# Designing a minibinder for an HK97 gp10 family phage protein

This site posed a problem of mixed chemistry. Its helices offered greasy side chains interspersed with charged ones, while a neighboring strand offered backbone groups for hydrogen bonding. A binder had to cover the hydrophobic surface without stranding polar groups away from water.

The target was an HK97 gp10 family phage protein, or possibly one domain of it: MFRDNSRACKEAIKRAELRWLQAAALVIQSQAKALAPVDTSNLKTSINHKIVVDKLEAYIGTNADYAVYVEFGTGEFAENGQGRKGGWVYTNSEGKTIFTRGSKPQPYLRPAYTQNKQALIQLLNRYLREIR

The starting design was a 73-residue minibinder with two helices and a short strand between them: QEEEEEEEERRRRRRELLEELEKVAEQAVEEIFEGQELGEEGSLFYIRMVPNKEGREKIEEVQIELLEVEEEQ

Predicted starting complex, target first:
Amino acid sequence: MFRDNSRACKEAIKRAELRWLQAAALVIQSQAKALAPVDTSNLKTSINHKIVVDKLEAYIGTNADYAVYVEFGTGEFAENGQGRKGGWVYTNSEGKTIFTRGSKPQPYLRPAYTQNKQALIQLLNRYLREIR
Amino acid sequence: QEEEEEEEERRRRRRELLEELEKVAEQAVEEIFEGQELGEEGSLFYIRMVPNKEGREKIEEVQIELLEVEEEQ
Repeated sequence: MFRDNSRACKEAIKRAELRWLQAAALVIQSQAKALAPVDTSNLKTSINHKIVVDKLEAYIGTNADYAVYVEFGTGEFAENGQGRKGGWVYTNSEGKTIFTRGSKPQPYLRPAYTQNKQALIQLLNRYLREIR
Repeated sequence: QEEEEEEEERRRRRRELLEELEKVAEQAVEEIFEGQELGEEGSLFYIRMVPNKEGREKIEEVQIELLEVEEEQ
């Protein structure tokens, strides 16, 4: 009966999409950790994911204080154009006073997704073809 | 001969539906890059992956047809 097939099919699709979201989140998390700059070990460790099952949503990211700045850059190099100009000084982890005009972007999260997008779409299609 | 023609038509339709499924799977999910300042506690930077409603509805239509084509086993 079409109604029974439709309900079972919708449930199978939801299961396939959830399975895919879990796999995709792990792939993106792993790639973001691999792409994170080596001198940002706290950033690498903080990259995580969360699945919101009832909405079929996934979040992949980090709450490290400087996460946005590593991704988009700072100062004169910031991608959004709103970084501080003219330079400033700060004290580094060794206690030294350093002058800087900012830092160039070192993207880790955006390429973790964009470099894997096609493979993830192919995986979703595979899970959808496996529905019984 | 009638059974052979019906089987060939079923296989042709199945191939067409699988090709359509591949196309609609590309439309199934959206990504949104978001950053939020959490005040004095730092920031939150993440990608949010959400279902695309139209893409999901197309997947359902294609999958229902695939089940009907394969029910003849």

All structures and binding effects described here were calculated, and none was observed in an experiment. Each mutant carried swaps in the binder and was compared with the parent, the best design up to that point.

1. With L21S in the first helix and Q63F in the second, predicted binding was essentially unchanged. Ser21 traded leucine's contacts with target Leu128 and Arg129 for hydrogen bonds to target Asn125 and Arg129. Phe63 made the opposite trade, giving up a hydrogen bond to the backbone of target Leu128 to lie against that residue and Arg129. The effects may have cancelled, and the parent stayed.

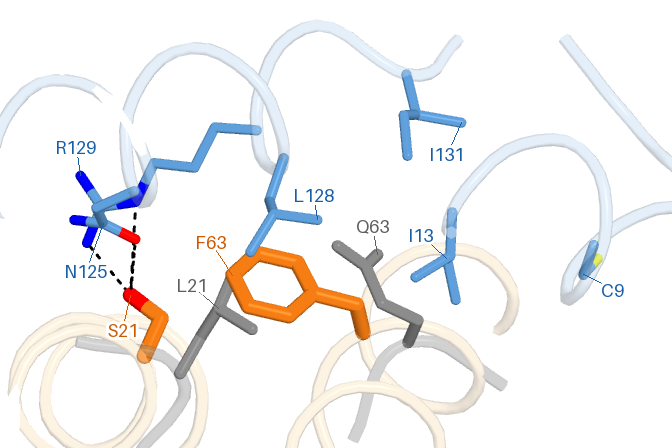
Q63F and L21S near target Ile13, Asn125, Leu128 and Arg129, with old side chains in gray, new ones in orange and target residues in blue. Each close-up shows one of several predicted models, with close polar atoms joined by dashes; the text follows the consensus of the predictions, so the two can differ.

2. The calculation strongly disfavored L21Q, F45V and R56W. In the parent, Leu21 touched target Leu128, Phe45 in the loop before the strand covered target Val68, Phe72 and Leu109, and Arg56 in the second helix formed a salt bridge with target Glu17. The mutant could not be placed reliably on the target, so no single swap could be blamed.

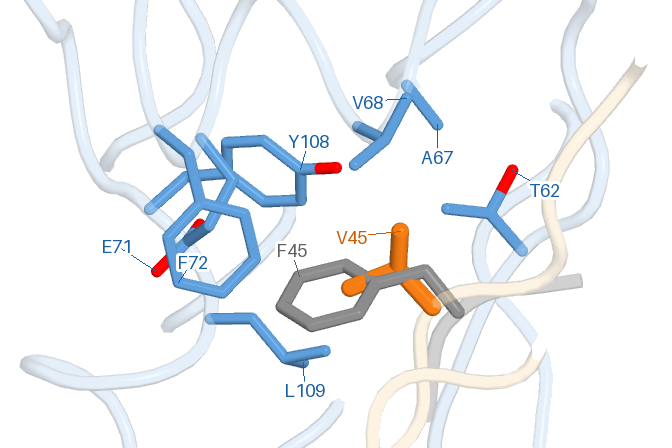
F45V with target Thr62, Val68, Phe72 and Leu109.

3. F45R and P51V, on either side of the strand, sharply reduced predicted binding. Pro51 had rested against target Leu56, and valine would have loosened that loop, while arginine brought a charge to Phe45's largely hydrophobic surroundings. Either could have hurt, but no dependable complex emerged to tell them apart.

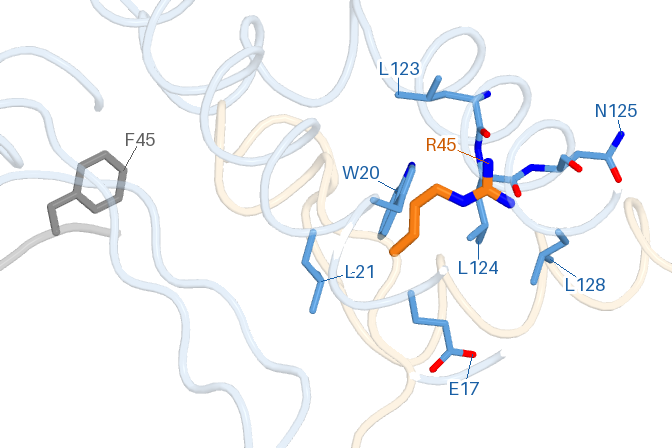
F45R with the mutant laid onto the parent's pose, and target Glu17, Trp20, Leu21 and Leu124 drawn.

4. Predicted affinity increased with E22A in the first helix, F45N in the loop and I47L in the strand. Asn45 kept the backbone hydrogen bond to target Thr62 and, although it no longer reached Phe72 or Leu109, formed hydrogen bonds to target Glu71 and Tyr108. A small amide may have suited this partly polar spot better than a ring. Leu47 preserved the backbone pairing with target Ile60, and Ala22 only grazed target Asn125, which glutamate had contacted. All three swaps entered the new parent, with their separate contributions unknown.

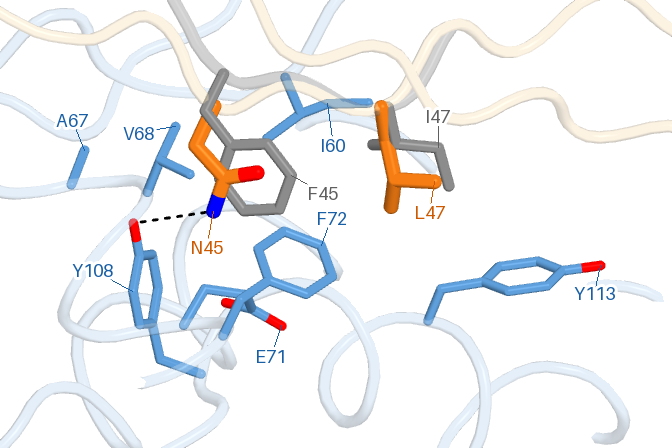
F45N and I47L with target Ile60, Val68, Glu71, Tyr108 and Tyr113.

5. V29S, L44I and N45T caused a large drop in predicted affinity, and the modelled pose became unreliable. Val29 in the first helix had sat against target Trp20 and Ile121, a greasy surface ill suited to serine. The loop swaps put β-branched residues in place of Leu44, beside target Asn63, and the hydrogen-bonding Asn45, possibly straining the backbone.

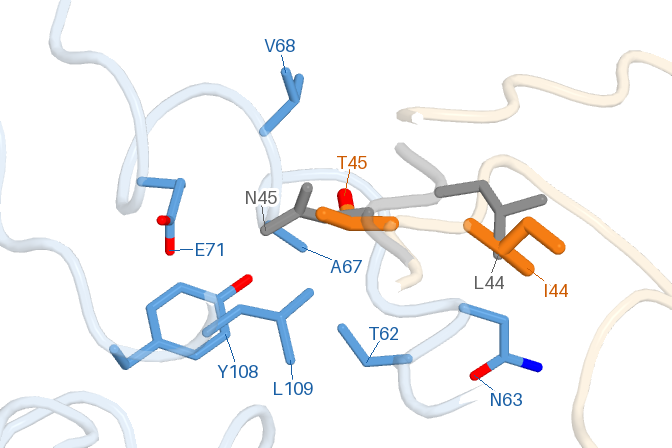
N45T and L44I with target Thr62, Asn63, Glu71 and Tyr108.

6. L21P and I32F, both in the first helix, reduced predicted binding. Pro21 lost leucine's contact with target Leu128, while Phe32 touched target Trp20 and Leu124 where isoleucine had met Tyr113. Binder Leu18 and Ala25 also lost contacts, consistent with proline distorting the helix, since it lacks a backbone NH.

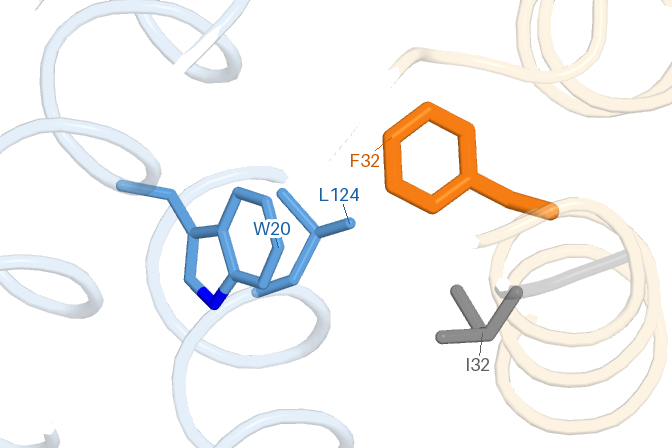
I32F with target Trp20 and Leu124, the parent being laid onto the mutant's pose.

7. For L21M and N45I, predicted binding was greatly reduced. Met21 touched target Leu128 just as leucine had. Ile45 kept the backbone bond to target Thr62 and reached Phe72 and Leu109, but gave up the hydrogen bonds to target Glu71 and Tyr108. That made position 45 the likelier culprit, and suggested that extra hydrophobic contact there was a poor substitute for polar pairing.

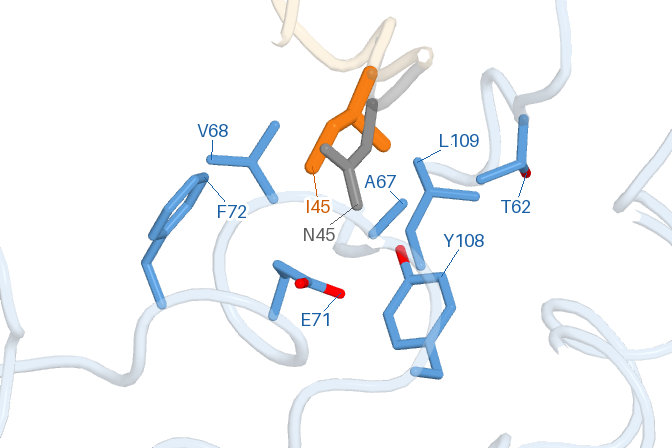
N45I with target Thr62, Glu71, Phe72, Tyr108 and Leu109.

8. The calculation favored Y46W in the strand and V50T just beyond it. Tyr46 had contacted only target Tyr59, whereas Trp46 spread across target Asn48, Lys50 and Tyr59 through Thr62, with hydrogen bonds to the Thr62 backbone and Asn63. An indole offers both a broad face and a hydrogen-bond donor, a good match for a strand surface. Thr50 only brushed target Glu57, which valine had contacted, so tryptophan was the more plausible source of the gain. This mutant became the parent.

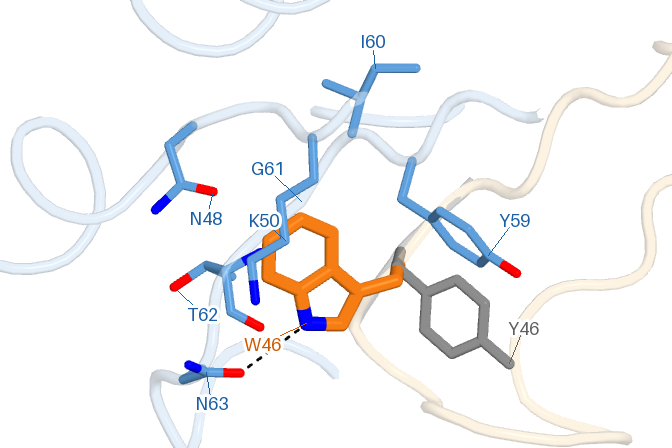
Y46W with target Asn48, Lys50, Tyr59, Thr62 and Asn63.

9. Predicted affinity decreased with Q36F, in the loop after the first helix, and the strand swaps R48K and M49L. Phe36 met target Glu71 and Phe72 where glutamine had met Tyr113, and Lys48 retained arginine's salt bridge to target Glu57. Leu49 kept its backbone pairing but lost methionine's contacts with target Ala24, Ala25 and Ile28. The longer, more flexible methionine probably filled that hollow better.

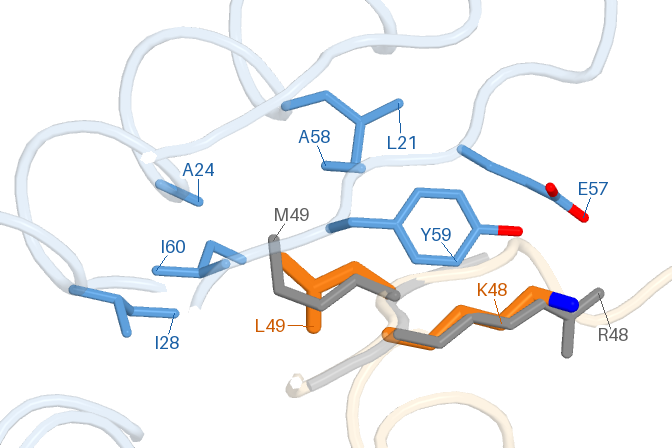
M49L and R48K with target Leu21, Ala24, Ile28, Glu57 and Ile60.

10. A25V and R56Y, one in each helix, left predicted binding about level. Val25 added target Asn125 to alanine's contact with Leu124. Tyr56 gave up the salt bridge to target Glu17 but still lay against it, and hydrogen-bonded to the backbone of target Leu56. The salt bridge appeared replaceable in this setting, though neither swap was kept.

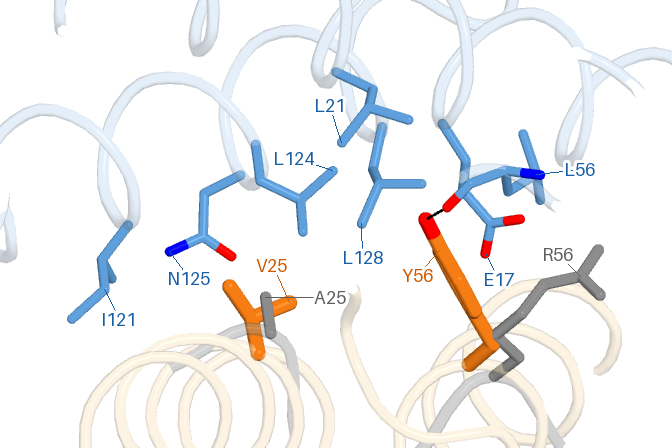
R56Y and A25V with target Glu17, Leu56, Leu124 and Asn125.

11. L18I, R48K and L67H made no appreciable difference to predicted affinity, and the parent stood. In the first helix, Ile18 touched target Arg129 as leucine had. Late in the second, His67 lost leucine's contact with target Asn5 and only skimmed the surface. Lys48 again paired with target Glu57, suggesting that either cation could serve and that the loss in mutant 9 came from the other swaps.

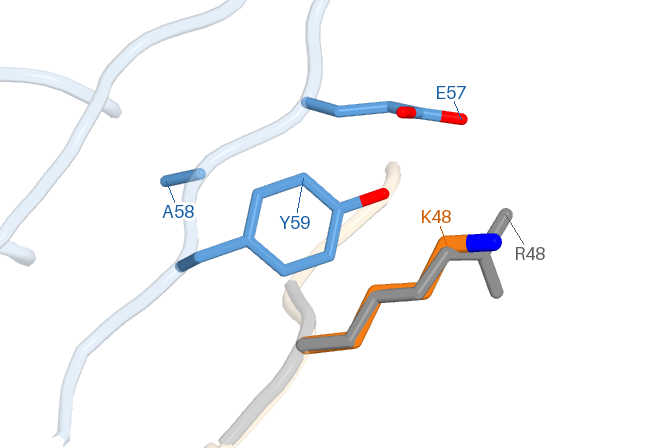
R48K with target Glu57, Ala58 and Tyr59.

12. N45F and L47I, which restored two starting residues, were heavily disfavored by the calculation. Phe45 returned to target Phe72 and Leu109 but lost the hydrogen bond that asparagine, in this parent, made to the backbone of target Ala64. Ile47 kept its backbone pairing and target Leu109, yet lost leucine's side-chain contacts with Ile28, Ile60 and Tyr113. The result supported Asn45 and Leu47 as a pair without separating them.

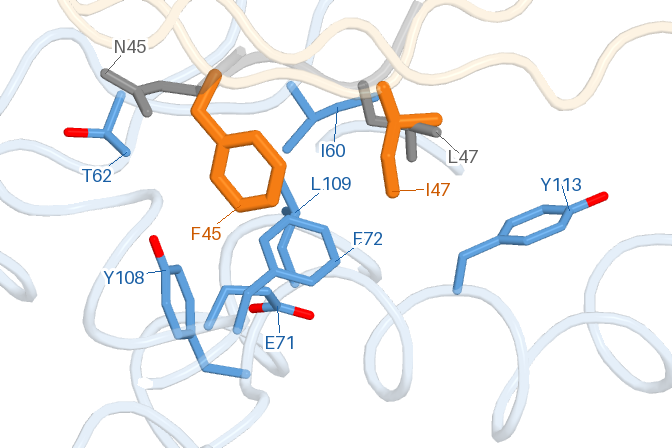
N45F and L47I with target Ile60, Thr62, Phe72, Leu109 and Tyr113.

13. With E30Y, L38F and L67R, predicted binding was reduced. Glu30 in the first helix had lain against target Lys117, whereas tyrosine found no lasting partner. Phe38, in the following loop, kept target Phe72 and Arg110 but lost Leu109. Arg67 left target Asn5 for Cys9 and a hydrogen bond to the Arg132 backbone, which apparently did not make up for the losses.

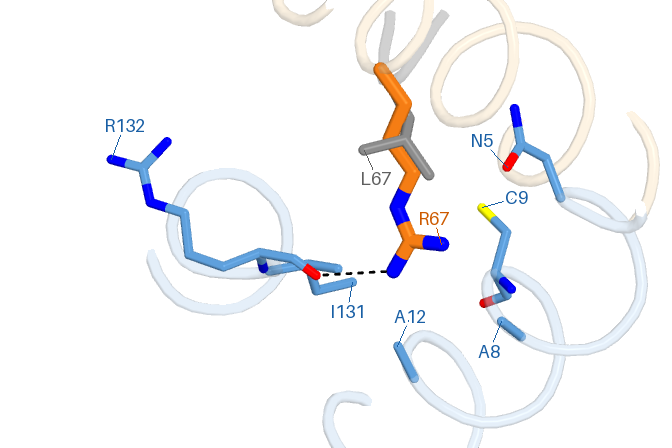
L67R with target Asn5, Cys9, Ile131 and Arg132.

14. N52L, in the loop after the strand, and Q63M, in the second helix, improved predicted binding. Leu52 reached target Glu17, where asparagine had made no consistent contact. Met63 gave up glutamine's contact with target Cys9 and its hydrogen bond to the Leu128 backbone, and settled among target Ile13, Leu128 and Ile131. A flexible nonpolar chain plausibly suited that cluster. Binder Glu30 also gained a salt bridge to target Lys117, so the credit could not be pinned down. Both swaps were carried forward.

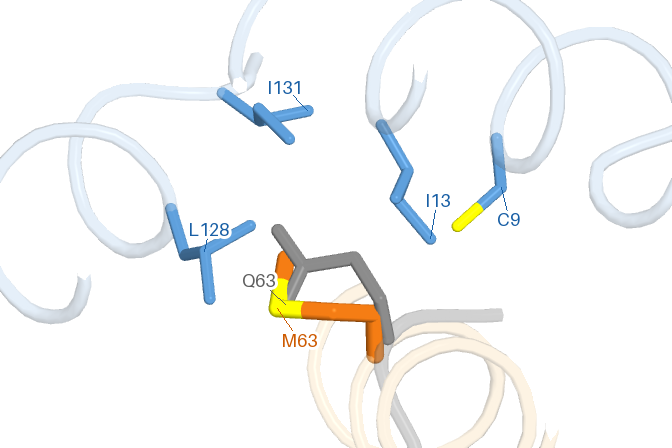
Q63M with target Cys9, Ile13, Leu128 and Ile131.

15. Predicted affinity fell steeply with V29Q, L44Q and R56Y, leaving no trustworthy pose. In the parent, Leu44 only grazed target Val68, and Arg56 paired with target Glu17, a salt bridge that mutant 10 had managed without. Suspicion therefore fell on Val29, which nestled among target Trp20, Ile121 and Leu124. As in mutant 5, a polar replacement there accompanied a large loss, though both mutants also altered Leu44.

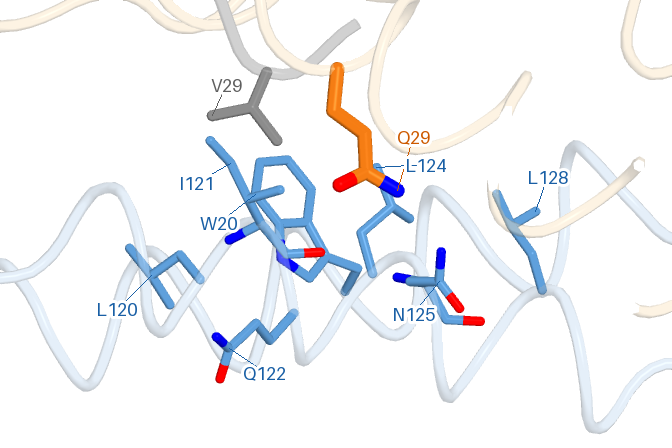
V29Q with target Trp20, Ile121 and Leu124.

16. The pair K53E and I64M was disfavored by the calculation. Loop position 53 had no stable target contact with either charge, and Met64 in the second helix touched target Ser6 and Cys9 just as isoleucine had. Binder Glu30 lost its salt bridge to target Lys117, but the contacts at the swapped positions did not explain the result.

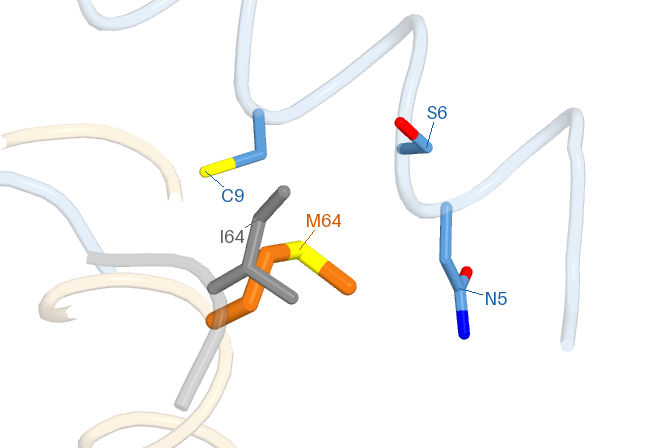
I64M with target Asn5, Ser6 and Cys9.

17. A25S, E60V and V62I lowered predicted affinity. Ala25 in the first helix had fitted against target Leu124 and Asn125, which serine only brushed. In the second helix, Val60 kept glutamate's contacts with target Lys10 and Ile13 but removed a negative charge beside the lysine, while position 62 stayed clear of the target. Either the new hydroxyl or the lost charge could have been responsible.

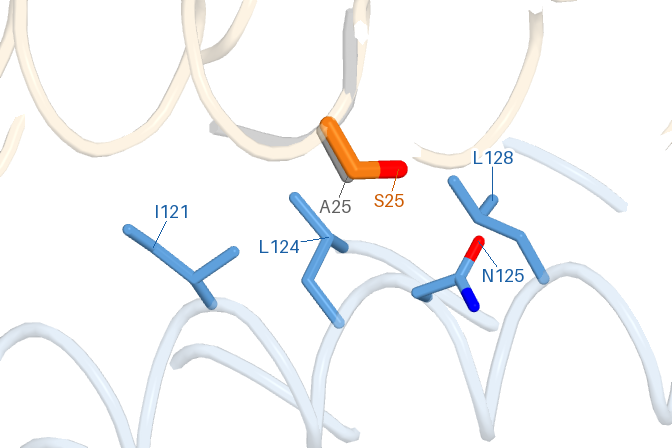
A25S with target Ile121, Leu124, Asn125 and Leu128.

The best design overall was mutant 14, which carried E22A, F45N, Y46W, I47L, V50T, N52L and Q63M. Its predicted binding was greatly improved over the start, and its interface was modelled with confidence.

Its sequence was: QEEEEEEEERRRRRRELLEELAKVAEQAVEEIFEGQELGEEGSLNWLRMTPLKEGREKIEEVMIELLEVEEEQ

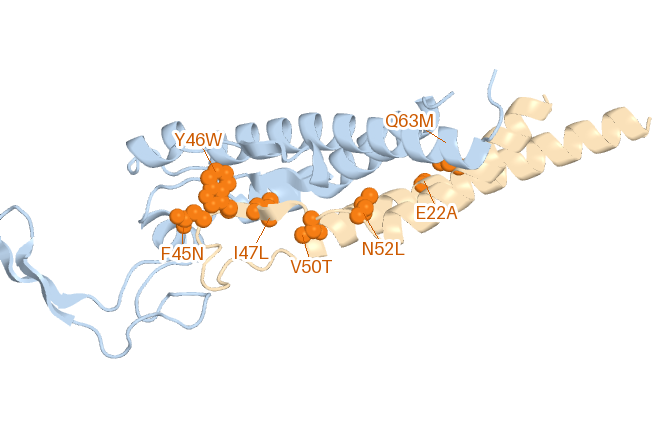
The final complex, with the target in pale blue, the binder in pale orange and side chains that differ from the start as orange spheres.

The predictions favored a binder that paired its backbone with target Ala58, Ile60 and Thr62 through positions 49, 47 and 45. Along that stretch they preferred a small hydrogen-bonding asparagine at 45, a broad tryptophan at 46, leucine at 47, a positive charge at 48 facing target Glu57, and methionine at 49 reaching toward the target's helices.

Around this core, the calculations favored nonpolar side chains. Binder Ala25 and Val29 covered the surface around target Trp20, Ile121 and Leu124, with Phe33 and Leu38 extending the contact to target Tyr113 and Phe72. Binder Met63 sat among target Ile13, Leu128 and Ile131, and Leu52 lay beside target Glu17. Binder Glu30 and Arg56 added salt bridges to target Lys117 and Glu17, though the second appeared replaceable.

The choices to avoid, by the same predictions, were bulky or β-branched residues at 45, polar ones at 25 and 29, proline within the first helix, and a shorter side chain at 49. Each of these appeared alongside other swaps, so the advice rested on patterns rather than isolated effects.